Target, a Colicin D immunity protein domain-containing protein from unclassified Bradyrhizobium (possibly one domain of it): MNPIDEIRGLLTKILREPSSRKETVKEFERYYGGIGTIARRSIGGDVLDILDDLVYDLAFYVPDPATRAQDPSYYGDERLVKEVDVALRLLSQAGIVVPLGQR
Starting binder, a nanobody: QVQLVESGGGLVQAGGSLRLSCAASGITLSNYGVGWYRQAPGKERELVAGIIRGSSITYYADSVKGRFTISRDNAKNTVYLQMNSLKPEDTAVYYCAAGRTFYSPTAYWGQGTQVTVSS

Predicted starting complex, target first:
């Protein structure tokens, strides 16, 4: 399975399947955090920048409202959906668009 | 003290161009996600363009894609918004904001610069 395709699938599932969303976020973090050096090279620098930025922000995702209330930087499902949608749009631009004369 | 200062707004005819600047002091902008937002009278503030922290990866709202270009000059600690093919519906106060990500900029906001596009 192509790592980018697996990642897109997991992120899409976060958007589309609210009942498993919390577990799918954990699955994405495990998958992305576990890819090796060869797979990271095949993904490309732009895609890594997008995903690293997403994972950095996911550290502040807290689905439990009581825990979330403890820190104003924590966020819940409403913002998570927006964050993941933006990441998918950025991946589509980076993963599909080939810079002219550059690869 | 952290300060973001927008400049470059003004009155322009439809089809024209403007370049907005967001100059920062007290922080290094490359360590932040930076977004350009706009707010028209009676409307909610909306994200129009963003740039990922420490990167050249950019985002555009569908309404401005192909017409607006965000860029960053780290040596000048400044982020730009080049606005081309301007339309009356682009009329708004434009704000830059810096935060953990360009789409969650809760840390710092500028005071805004007015852009008015006449027909």
């Amino acid at each position: 399975m192509n790592p980018i395709d697996e990642i897109r699938g997991l992120l899409t599932k976060i958007l589309r399947e609210p009942s498993s969303r919390k577990e799918t976020v954990k699955e994405f973090e495990r998958y992305y955090g576990g890819i090796g050096t060869i797979a990271r090279r095949s993904i490309g620098g732009d895609v890594l920048d997008i995903l690293d930025d997403l994972v950095y922000d996911l550290a502040f995702y807290v689905p439990d409202p009581a825990t979330r209330a403890q820190d104003p930087s924590y966020y819940g499902d409403e913002r998570l959906v927006k964050e993941v949608d933006v990441a998918l749009r950025l991946l589509s631009q980076a993963g599909i668009v080939v810079p002219l004369g550059q690869r | 003290q952290v300060q973001l200062v927008e400049s470059g707004g003004g009155l322009v005819q439809a089809g024209g161009s403007l370049r907005l600047s967001c100059a920062a002091s007290g922080i290094t902008l490359s360590n932040y996600g930076v977004g350009w937002y706009r707010q028209a009278p009676g409307k909610e503030r909306e994200l129009v363009a963003g740039i990922i922290r420490g990167s050249s990866i950019t985002y555009y709202a569908d309404s401005v894609k192909g017409r607006f270009t965000i860029s960053r000059d780290n040596a000048k600690n400044t982020v730009y918004l080049q606005m081309n093919s301007l339309k009356p519906e682009d009329t708004a106060v434009y704000y830059c904001a810096a935060g953990r990500t360009f789409y969650s900029p809760t840390a710092y906001w500028g005071q805004g610069t007015q852009v008015t596009v006449s027909s």

The site is a largely helical face of the target. Acidic residues (D46, D49, D53, D57, E83) sit among greasy ones (I50, L54, F60, V86, L90), with R79 and K82 adding positive charge and a loop around S73 at one edge. The nanobody meets it with CDR2 and CDR3. Binder residues are numbered sequentially along the chain.

The structures and the binding outcomes described here are all computed, not measured. Each trial mutates the parent sequence, meaning the best design so far.

## Trial 1: I52L/F102W

Can two greasy contacts be reshaped while staying greasy? In the starting design, I52 in CDR2 packs against the target's I50 and D53, and F102 in CDR3 sits on V86 and L90. I52L changes the side chain's branching; F102W enlarges the ring.

The pair is predicted to weaken binding greatly, and the model finds no dependable placement for either new residue. One possible reason is that tryptophan is too bulky here, but the two mutations can't be separated.

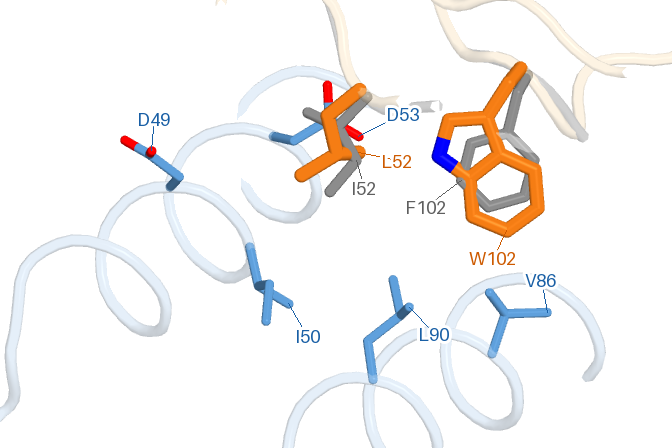
Close-up of I52L and F102W near target residues D49, I50, D53, V86 and L90, with old side chains in gray, new ones in orange and the target in blue. Each close-up shows one of several predicted models, with close polar atoms joined by dashes; the text follows the consensus of the predictions, so the two can differ.

## Trial 2: R53I/F102L

What if a charged contact becomes greasy while F102 shrinks? R53 in CDR2 forms a salt bridge with the target's D53 and packs on Y56. F102 still covers V86 and L90.

The modelled interface deteriorates sharply, with no reliable contacts left to read. R53I removes a positive charge that faced an aspartate, which probably costs something; F102L also gives up an aromatic ring.

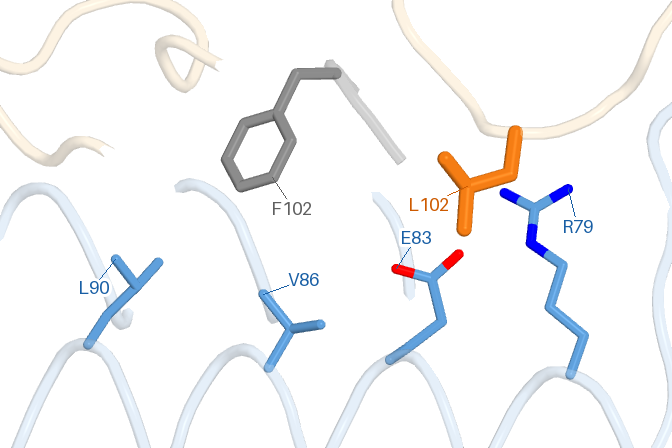
Close-up of F102L, laid onto the earlier design's pose, near target residues R79, E83, V86 and L90.

## Trial 3: I52D/F102M

Does position 52 tolerate a negative charge? I52 rests on I50 and D53, and F102 on V86 and L90. I52D swaps a greasy side chain for an acidic one, while F102M replaces the ring with a flexible chain.

Binding is predicted to weaken by a large margin, and the binder's position becomes uncertain. A likely contributor is repulsion between D52 and the target's own aspartates.

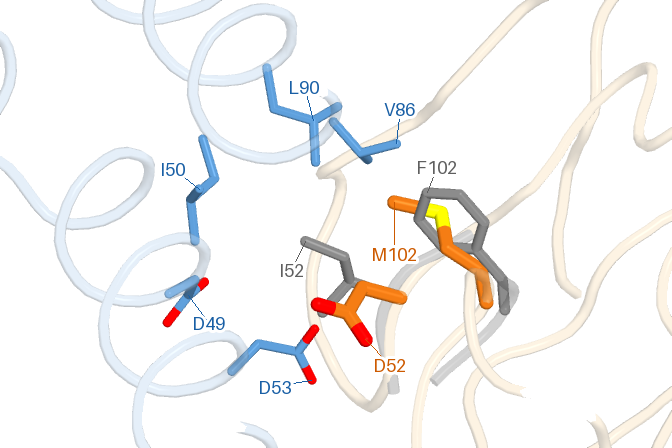
Close-up of I52D and F102M, laid onto the earlier design's pose, near target residues D49, I50, D53, V86 and L90.

## Trial 4: I52Y/R53G

Could a large aromatic at 52 make up for an empty position next door? I52 contacts I50 and D53; R53 holds its salt bridge with D53 and its packing on Y56. I52Y adds bulk, and R53G deletes a whole side chain.

It is predicted to weaken binding heavily, without a trustworthy pose. Glycine can offer neither the charge nor the packing of R53, which plausibly explains part of the loss.

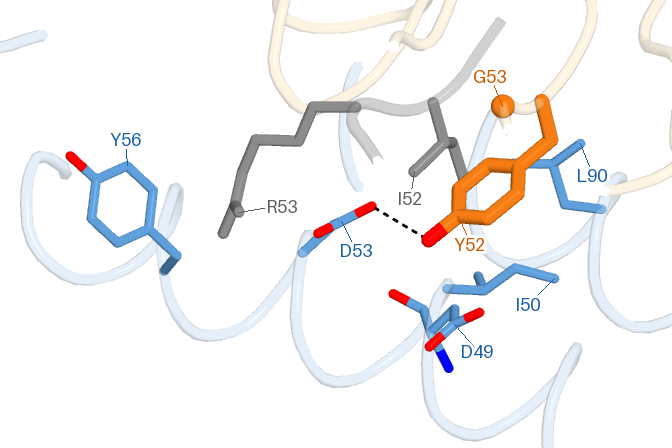
Close-up of I52Y and R53G near target residues D49, I50, D53, Y56 and L90.

## Trial 5: R100W/S104F

Can aromatic bulk replace polar contacts in CDR3? R100 packs on Y56 and F60 and pairs with D57, though it also lies near the like-charged R79. S104 hydrogen-bonds to R79. The mutations R100W and S104F put large rings at both places.

The modelled interface deteriorates severely, and neither ring can be placed with confidence. Tryptophan could still pack, but it can't form the salt bridge with D57, a probable cost.

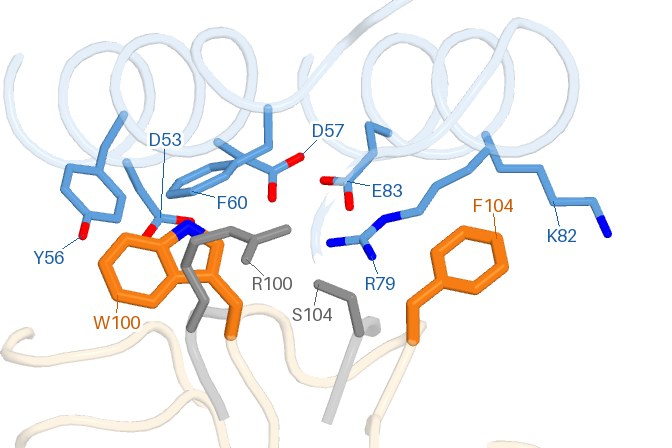
Close-up of R100W and S104F near target residues D53, Y56, D57, F60, R79, K82 and E83.

## Trial 6: R53Y/S55N

Will a polar aromatic do at 53? R53 bridges to D53 and touches Y56, while S55, also in CDR2, hydrogen-bonds to D49 and packs on it. R53Y keeps size but drops charge; S55N keeps polarity in a larger side chain.

Together they are predicted to weaken binding by a wide margin, leaving no clear contacts. Losing the positive charge opposite D53 is again a reasonable suspect.

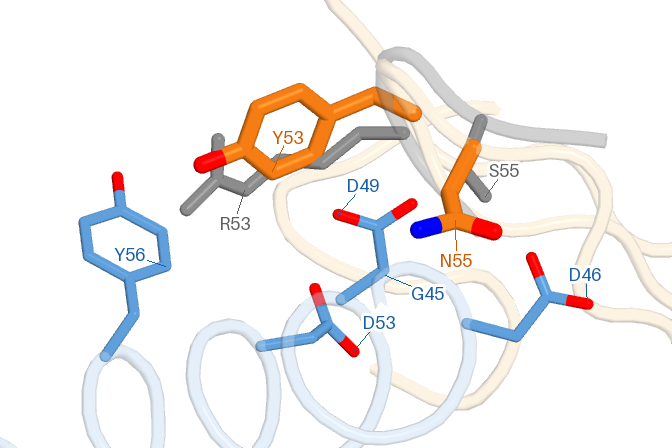
Close-up of R53Y and S55N, laid onto the earlier design's pose, near target residues G45, D46, D49, D53 and Y56.

## Trial 7: G33D/R100K

Is any positive charge enough at 100? R100 pairs with D57 and packs on Y56 and F60. G33, in CDR1, has no steady contact with the target. R100K preserves the charge, and G33D introduces a negative one.

The modelled interface deteriorates badly, with no settled pose. The new aspartate may be unwelcome opposite such an acidic surface, though lysine's different shape could matter as well.

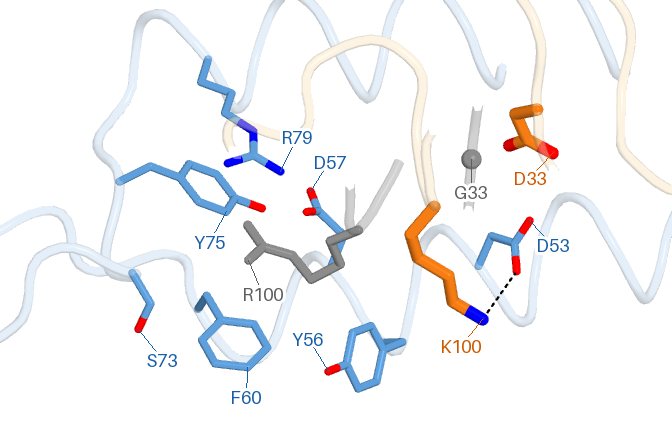
Close-up of G33D and R100K near target residues D53, Y56, D57, F60, S73, Y75 and R79.

## Trial 8: I52V/S55K

Would a lysine near D49 help? S55 hydrogen-bonds to D49, and I52 packs on I50 and D53. S55K brings a long, positive side chain, while I52V trims a little greasy bulk.

This pair is predicted to weaken binding, plainly but less drastically than the earlier ones. The model doesn't place V52 or K55 reliably, so the contacts don't explain why the added charge fails to pay off.

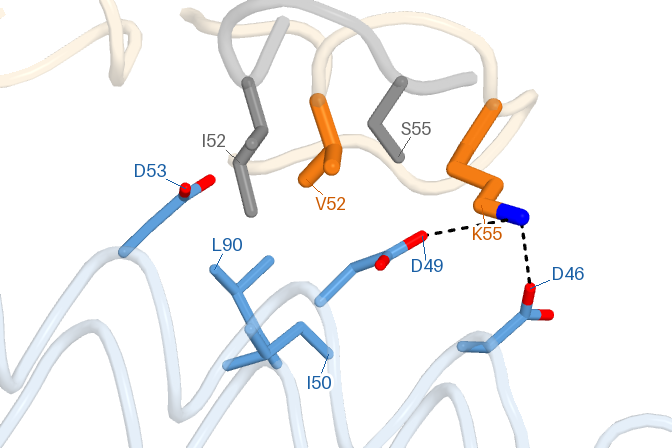
Close-up of I52V and S55K near target residues D46, D49, I50, D53 and L90.

## Trial 9: I52W/I57V

What about a much larger side chain at 52 with a smaller one at 57? I52 covers I50 and D53, and I57, further along CDR2, packs on D46 and I50. The mutations are I52W and I57V.

A large predicted loss of binding follows, and the contacts can't be traced. Tryptophan may simply be too big for the space isoleucine fills.

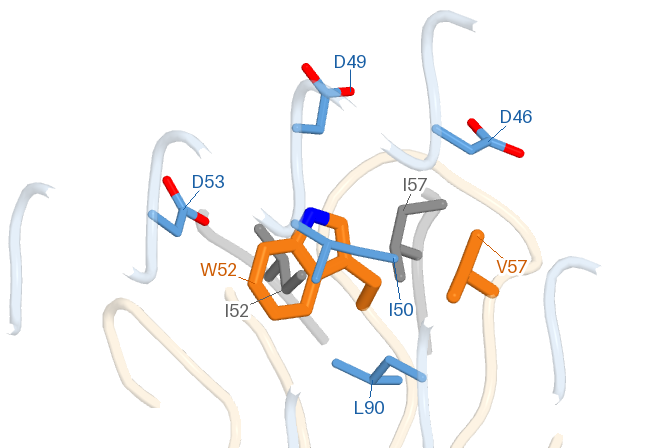
Close-up of I52W and I57V near target residues D46, D49, I50, D53 and L90.

## Trial 10: Y103I/T106Y

Can an aromatic be moved along CDR3? Y103 packs on E83 and V86, whereas T106 has no steady contact. Y103I takes a ring away, and T106Y adds one three positions later.

The modelled interface improves, and both mutations enter the parent sequence. I103 packs on K82, E83 and V86. Y106 packs on P72 and hydrogen-bonds to its backbone, and T101 gains contact with E83, while S104 loses its hydrogen bond to R79. Tyrosine's larger surface at a formerly idle position probably helps.

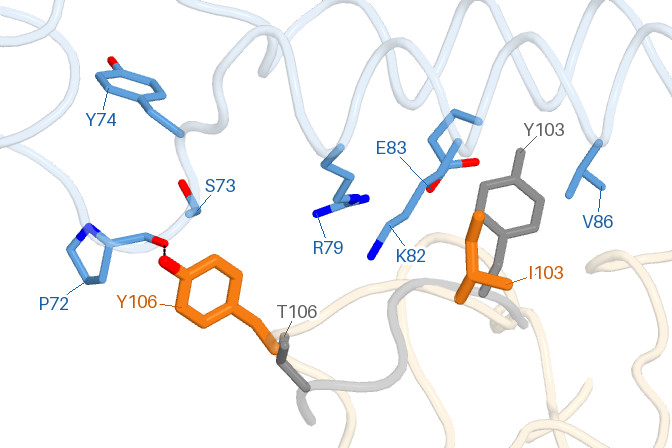
Close-up of Y103I and T106Y near target residues P72, S73, Y74, R79, K82, E83 and V86.

## Trial 11: I57N/I103Y

With Y106 in place, what does restoring tyrosine at 103 do, alongside a polar residue at 57? In the parent sequence, I57 packs on D46 and I50, and I103 on K82, E83 and V86. The mutations are I57N and I103Y.

They are predicted to strengthen binding greatly, and both are carried forward. The binder shifts on the target. N57 hydrogen-bonds to D49, while Y103 packs on I50, V86, A87 and L90 and hydrogen-bonds to the backbone of I50 and L54. I52 moves from I50 and D53 to D49. Tyrosine likely suits this spot because it combines a greasy ring with a polar hydroxyl, but the share owed to N57 is unknown.

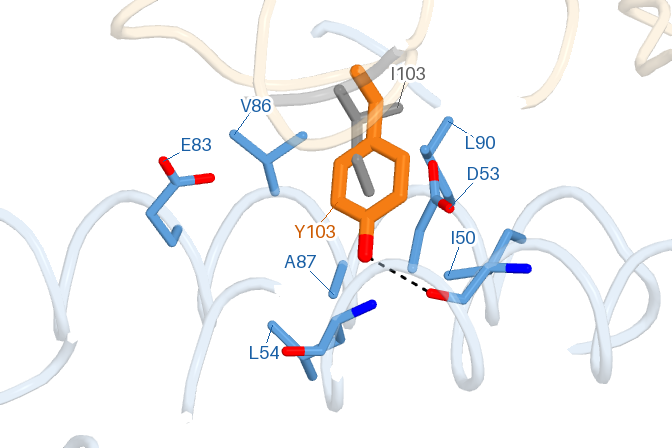
Close-up of I103Y, with the old binder laid onto the new pose, near target residues I50, D53, L54, E83, V86, A87 and L90.

## Trial 12: Y59R/Y106L

Can either of two tyrosines be replaced? In the shifted pose, Y59 in CDR2 packs on D46 and L90, and Y106 on R79 and K82. Y59R adds positive charge; Y106L removes an aromatic ring.

The modelled interface deteriorates drastically, with no dependable pose. Arginine could in principle attract D46, but it is a poorer match than an aromatic for greasy L90, which may matter here.

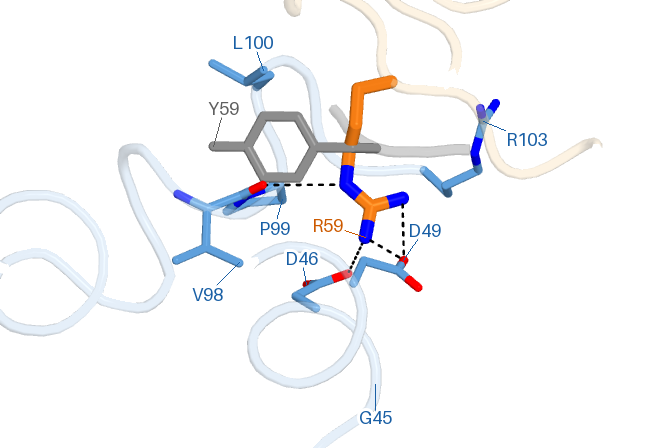
Close-up of Y59R near target residues G45, D46, D49, V98, P99, L100 and R103.

## Trial 13: I52R/Y59F

Does 52 now accept a positive charge, and can Y59 lose its hydroxyl? I52 packs on D49; Y59 packs on D46 and L90. The mutations are I52R and Y59F.

The modelled interface improves, and both mutations join the parent sequence. R52 forms salt bridges with D49 and D53, and F59 keeps its contacts while adding I50. N57 now packs on D49 and F102 on D53, though P105 loses K82. Opposite charges meeting at 52 offer the simplest explanation.

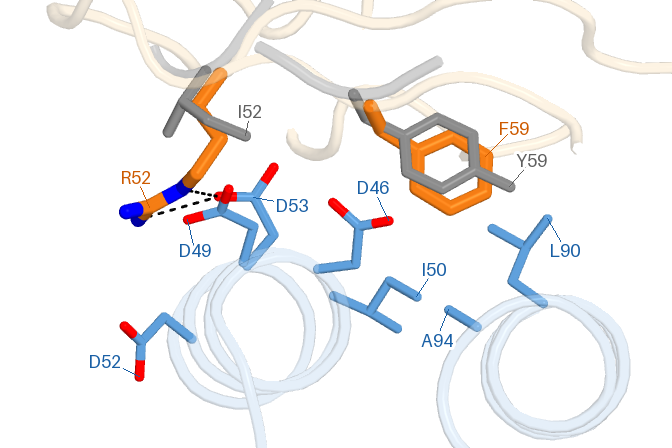
Close-up of I52R and Y59F near target residues D46, D49, I50, D52, D53, L90 and A94.

## Trial 14: R53S/F102M

Now that R52 is present, is R53 still needed? R53 keeps its salt bridge with D53 and its packing on Y56, while F102 now packs on D49, I50 and D53. R53S leaves a small polar group; F102M gives up the ring.

The pair is predicted to weaken binding severely, and no clear pose emerges. Serine can't replace arginine's charge, so R52 may not fully cover for it.

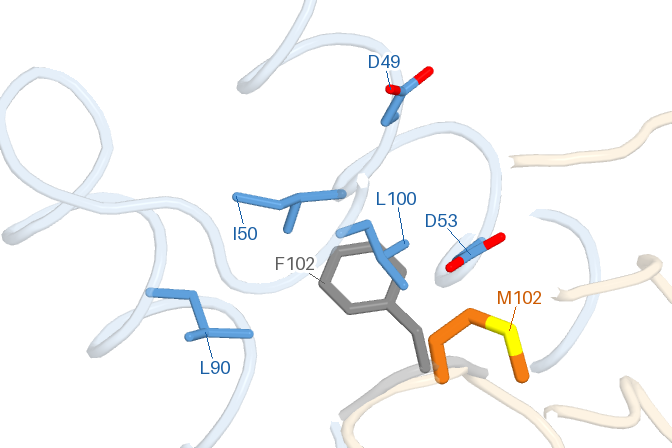
Close-up of F102M near target residues D49, I50, D53, L90 and L100.

## Trial 15: N31D/Y106K

Would a charged residue work at 106? Y106 packs on R79 and K82, and N31 in CDR1 makes no steady contact. Y106K brings in a positive charge, N31D a negative one.

A steep predicted loss results, with neither residue placed reliably. Lysine would face two like-charged residues, R79 and K82, a plausible source of repulsion.

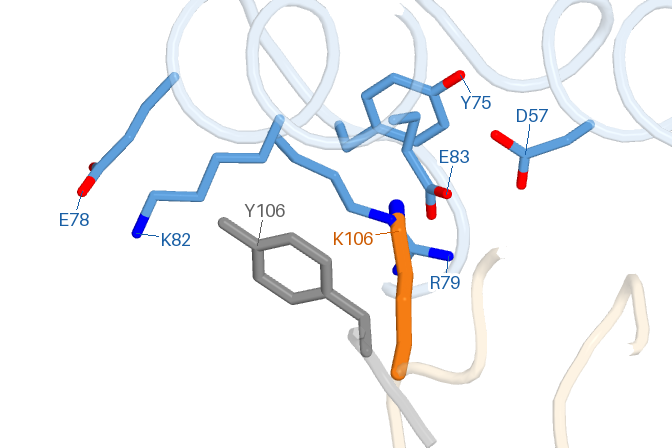
Close-up of Y106K, laid onto the earlier design's pose, near target residues D57, Y75, E78, R79, K82 and E83.

## Trial 16: T101S/Y103R

Can a charged side chain take over from Y103? Y103 packs on I50, L54, V86, A87 and L90 and hydrogen-bonds to the backbone of I50 and L54. T101 packs on D53 and D57. The mutations are T101S, a small trim, and Y103R.

The modelled interface deteriorates by a large margin, and its contacts become unreadable. Arginine is probably a poor fit for such greasy surroundings.

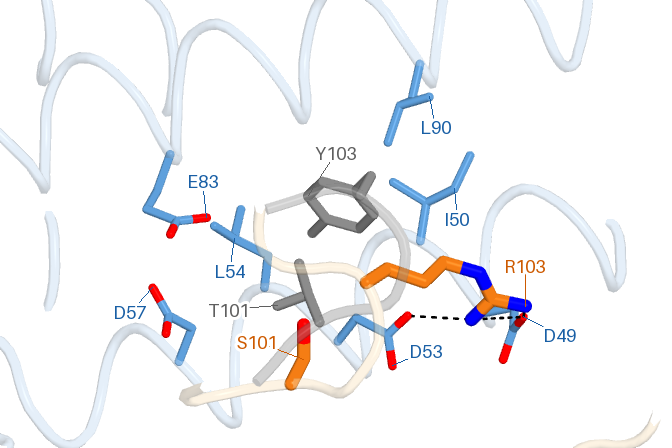
Close-up of T101S and Y103R near target residues D49, I50, D53, L54, D57, E83 and L90.

## Trial 17: R100K/Y106F

Do two conservative swaps hold up? R100 pairs with D57, packs on Y56, D57 and F60, and hydrogen-bonds to the backbone of S73. Y106 rests on R79 and K82. R100K keeps the charge, and Y106F keeps the ring.

Even so, binding is predicted to weaken greatly, without a confident placement. Lysine has fewer groups for hydrogen bonding than arginine, which might contribute; the lost tyrosine hydroxyl can't be ruled out.

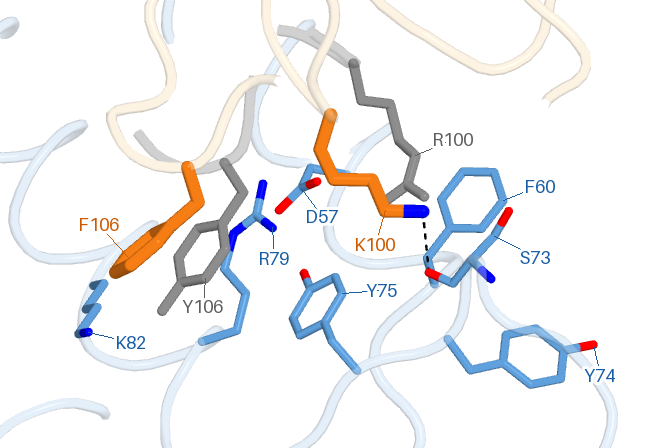
Close-up of R100K and Y106F near target residues D57, F60, S73, Y74, Y75, R79 and K82.

## Trial 18: R52I/Y103G

What if 52 returns to isoleucine and 103 loses its side chain? R52 holds salt bridges with D49 and D53, and Y103 fills the greasy patch from I50 to L90. The mutations are R52I and Y103G.

The modelled interface deteriorates profoundly, and the pose is no longer clear. Glycine leaves nothing to cover that patch, and isoleucine can't pair with the aspartates; either loss could be to blame.

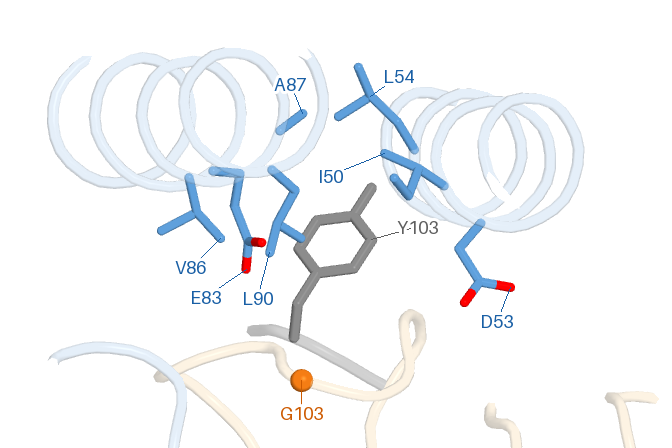
Close-up of Y103G near target residues I50, D53, L54, E83, V86, A87 and L90.

## The final design

The best design is the parent sequence from trial 13, carrying I52R, I57N, Y59F and T106Y relative to the start. It is predicted to bind far more strongly than the starting design, with a confident modelled interface.

Final binder: QVQLVESGGGLVQAGGSLRLSCAASGITLSNYGVGWYRQAPGKERELVAGIRRGSSNTFYADSVKGRFTISRDNAKNTVYLQMNSLKPEDTAVYYCAAGRTFYSPYAYWGQGTQVTVSS

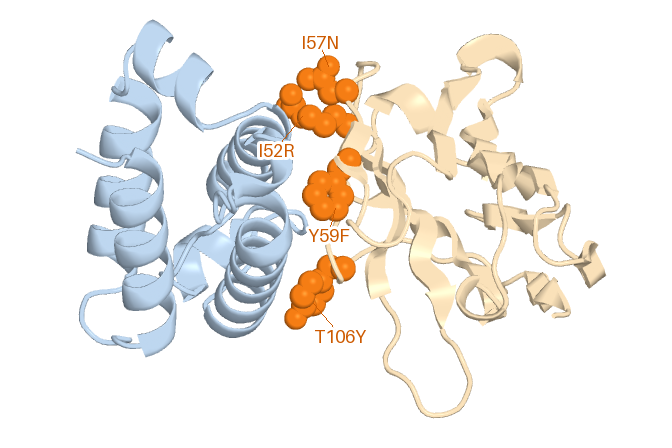
The whole complex, with the target in pale blue, the binder in pale orange and the side chains that differ from the start as orange spheres.

## What this target wants from a binder

The predictions favor positive charge facing the target's aspartates. R52 pairs with D49 and D53, R53 with D53, and R100 with D57. Every replacement tried at 53 or 100 fares worse, including lysine at 100, although always alongside a second mutation. At 52, arginine is favored only in the shifted pose; nobody can say from these trials how it would do in the original one.

The greasy patch around I50, V86 and L90 favors aromatics. Y103 is the centerpiece, and arginine or glycine there coincides with large losses. F59 and F102 add to the packing, and no substitute for F102 holds up. Y106 suits the edge by R79 and K82, while N57 offers D49 a polar partner.

The patterns to avoid are acidic residues in the binder facing this acidic surface, lost arginines, and aromatics traded for flexible or charged side chains. Because the mutations came in pairs, these are leanings rather than proven rules for single positions.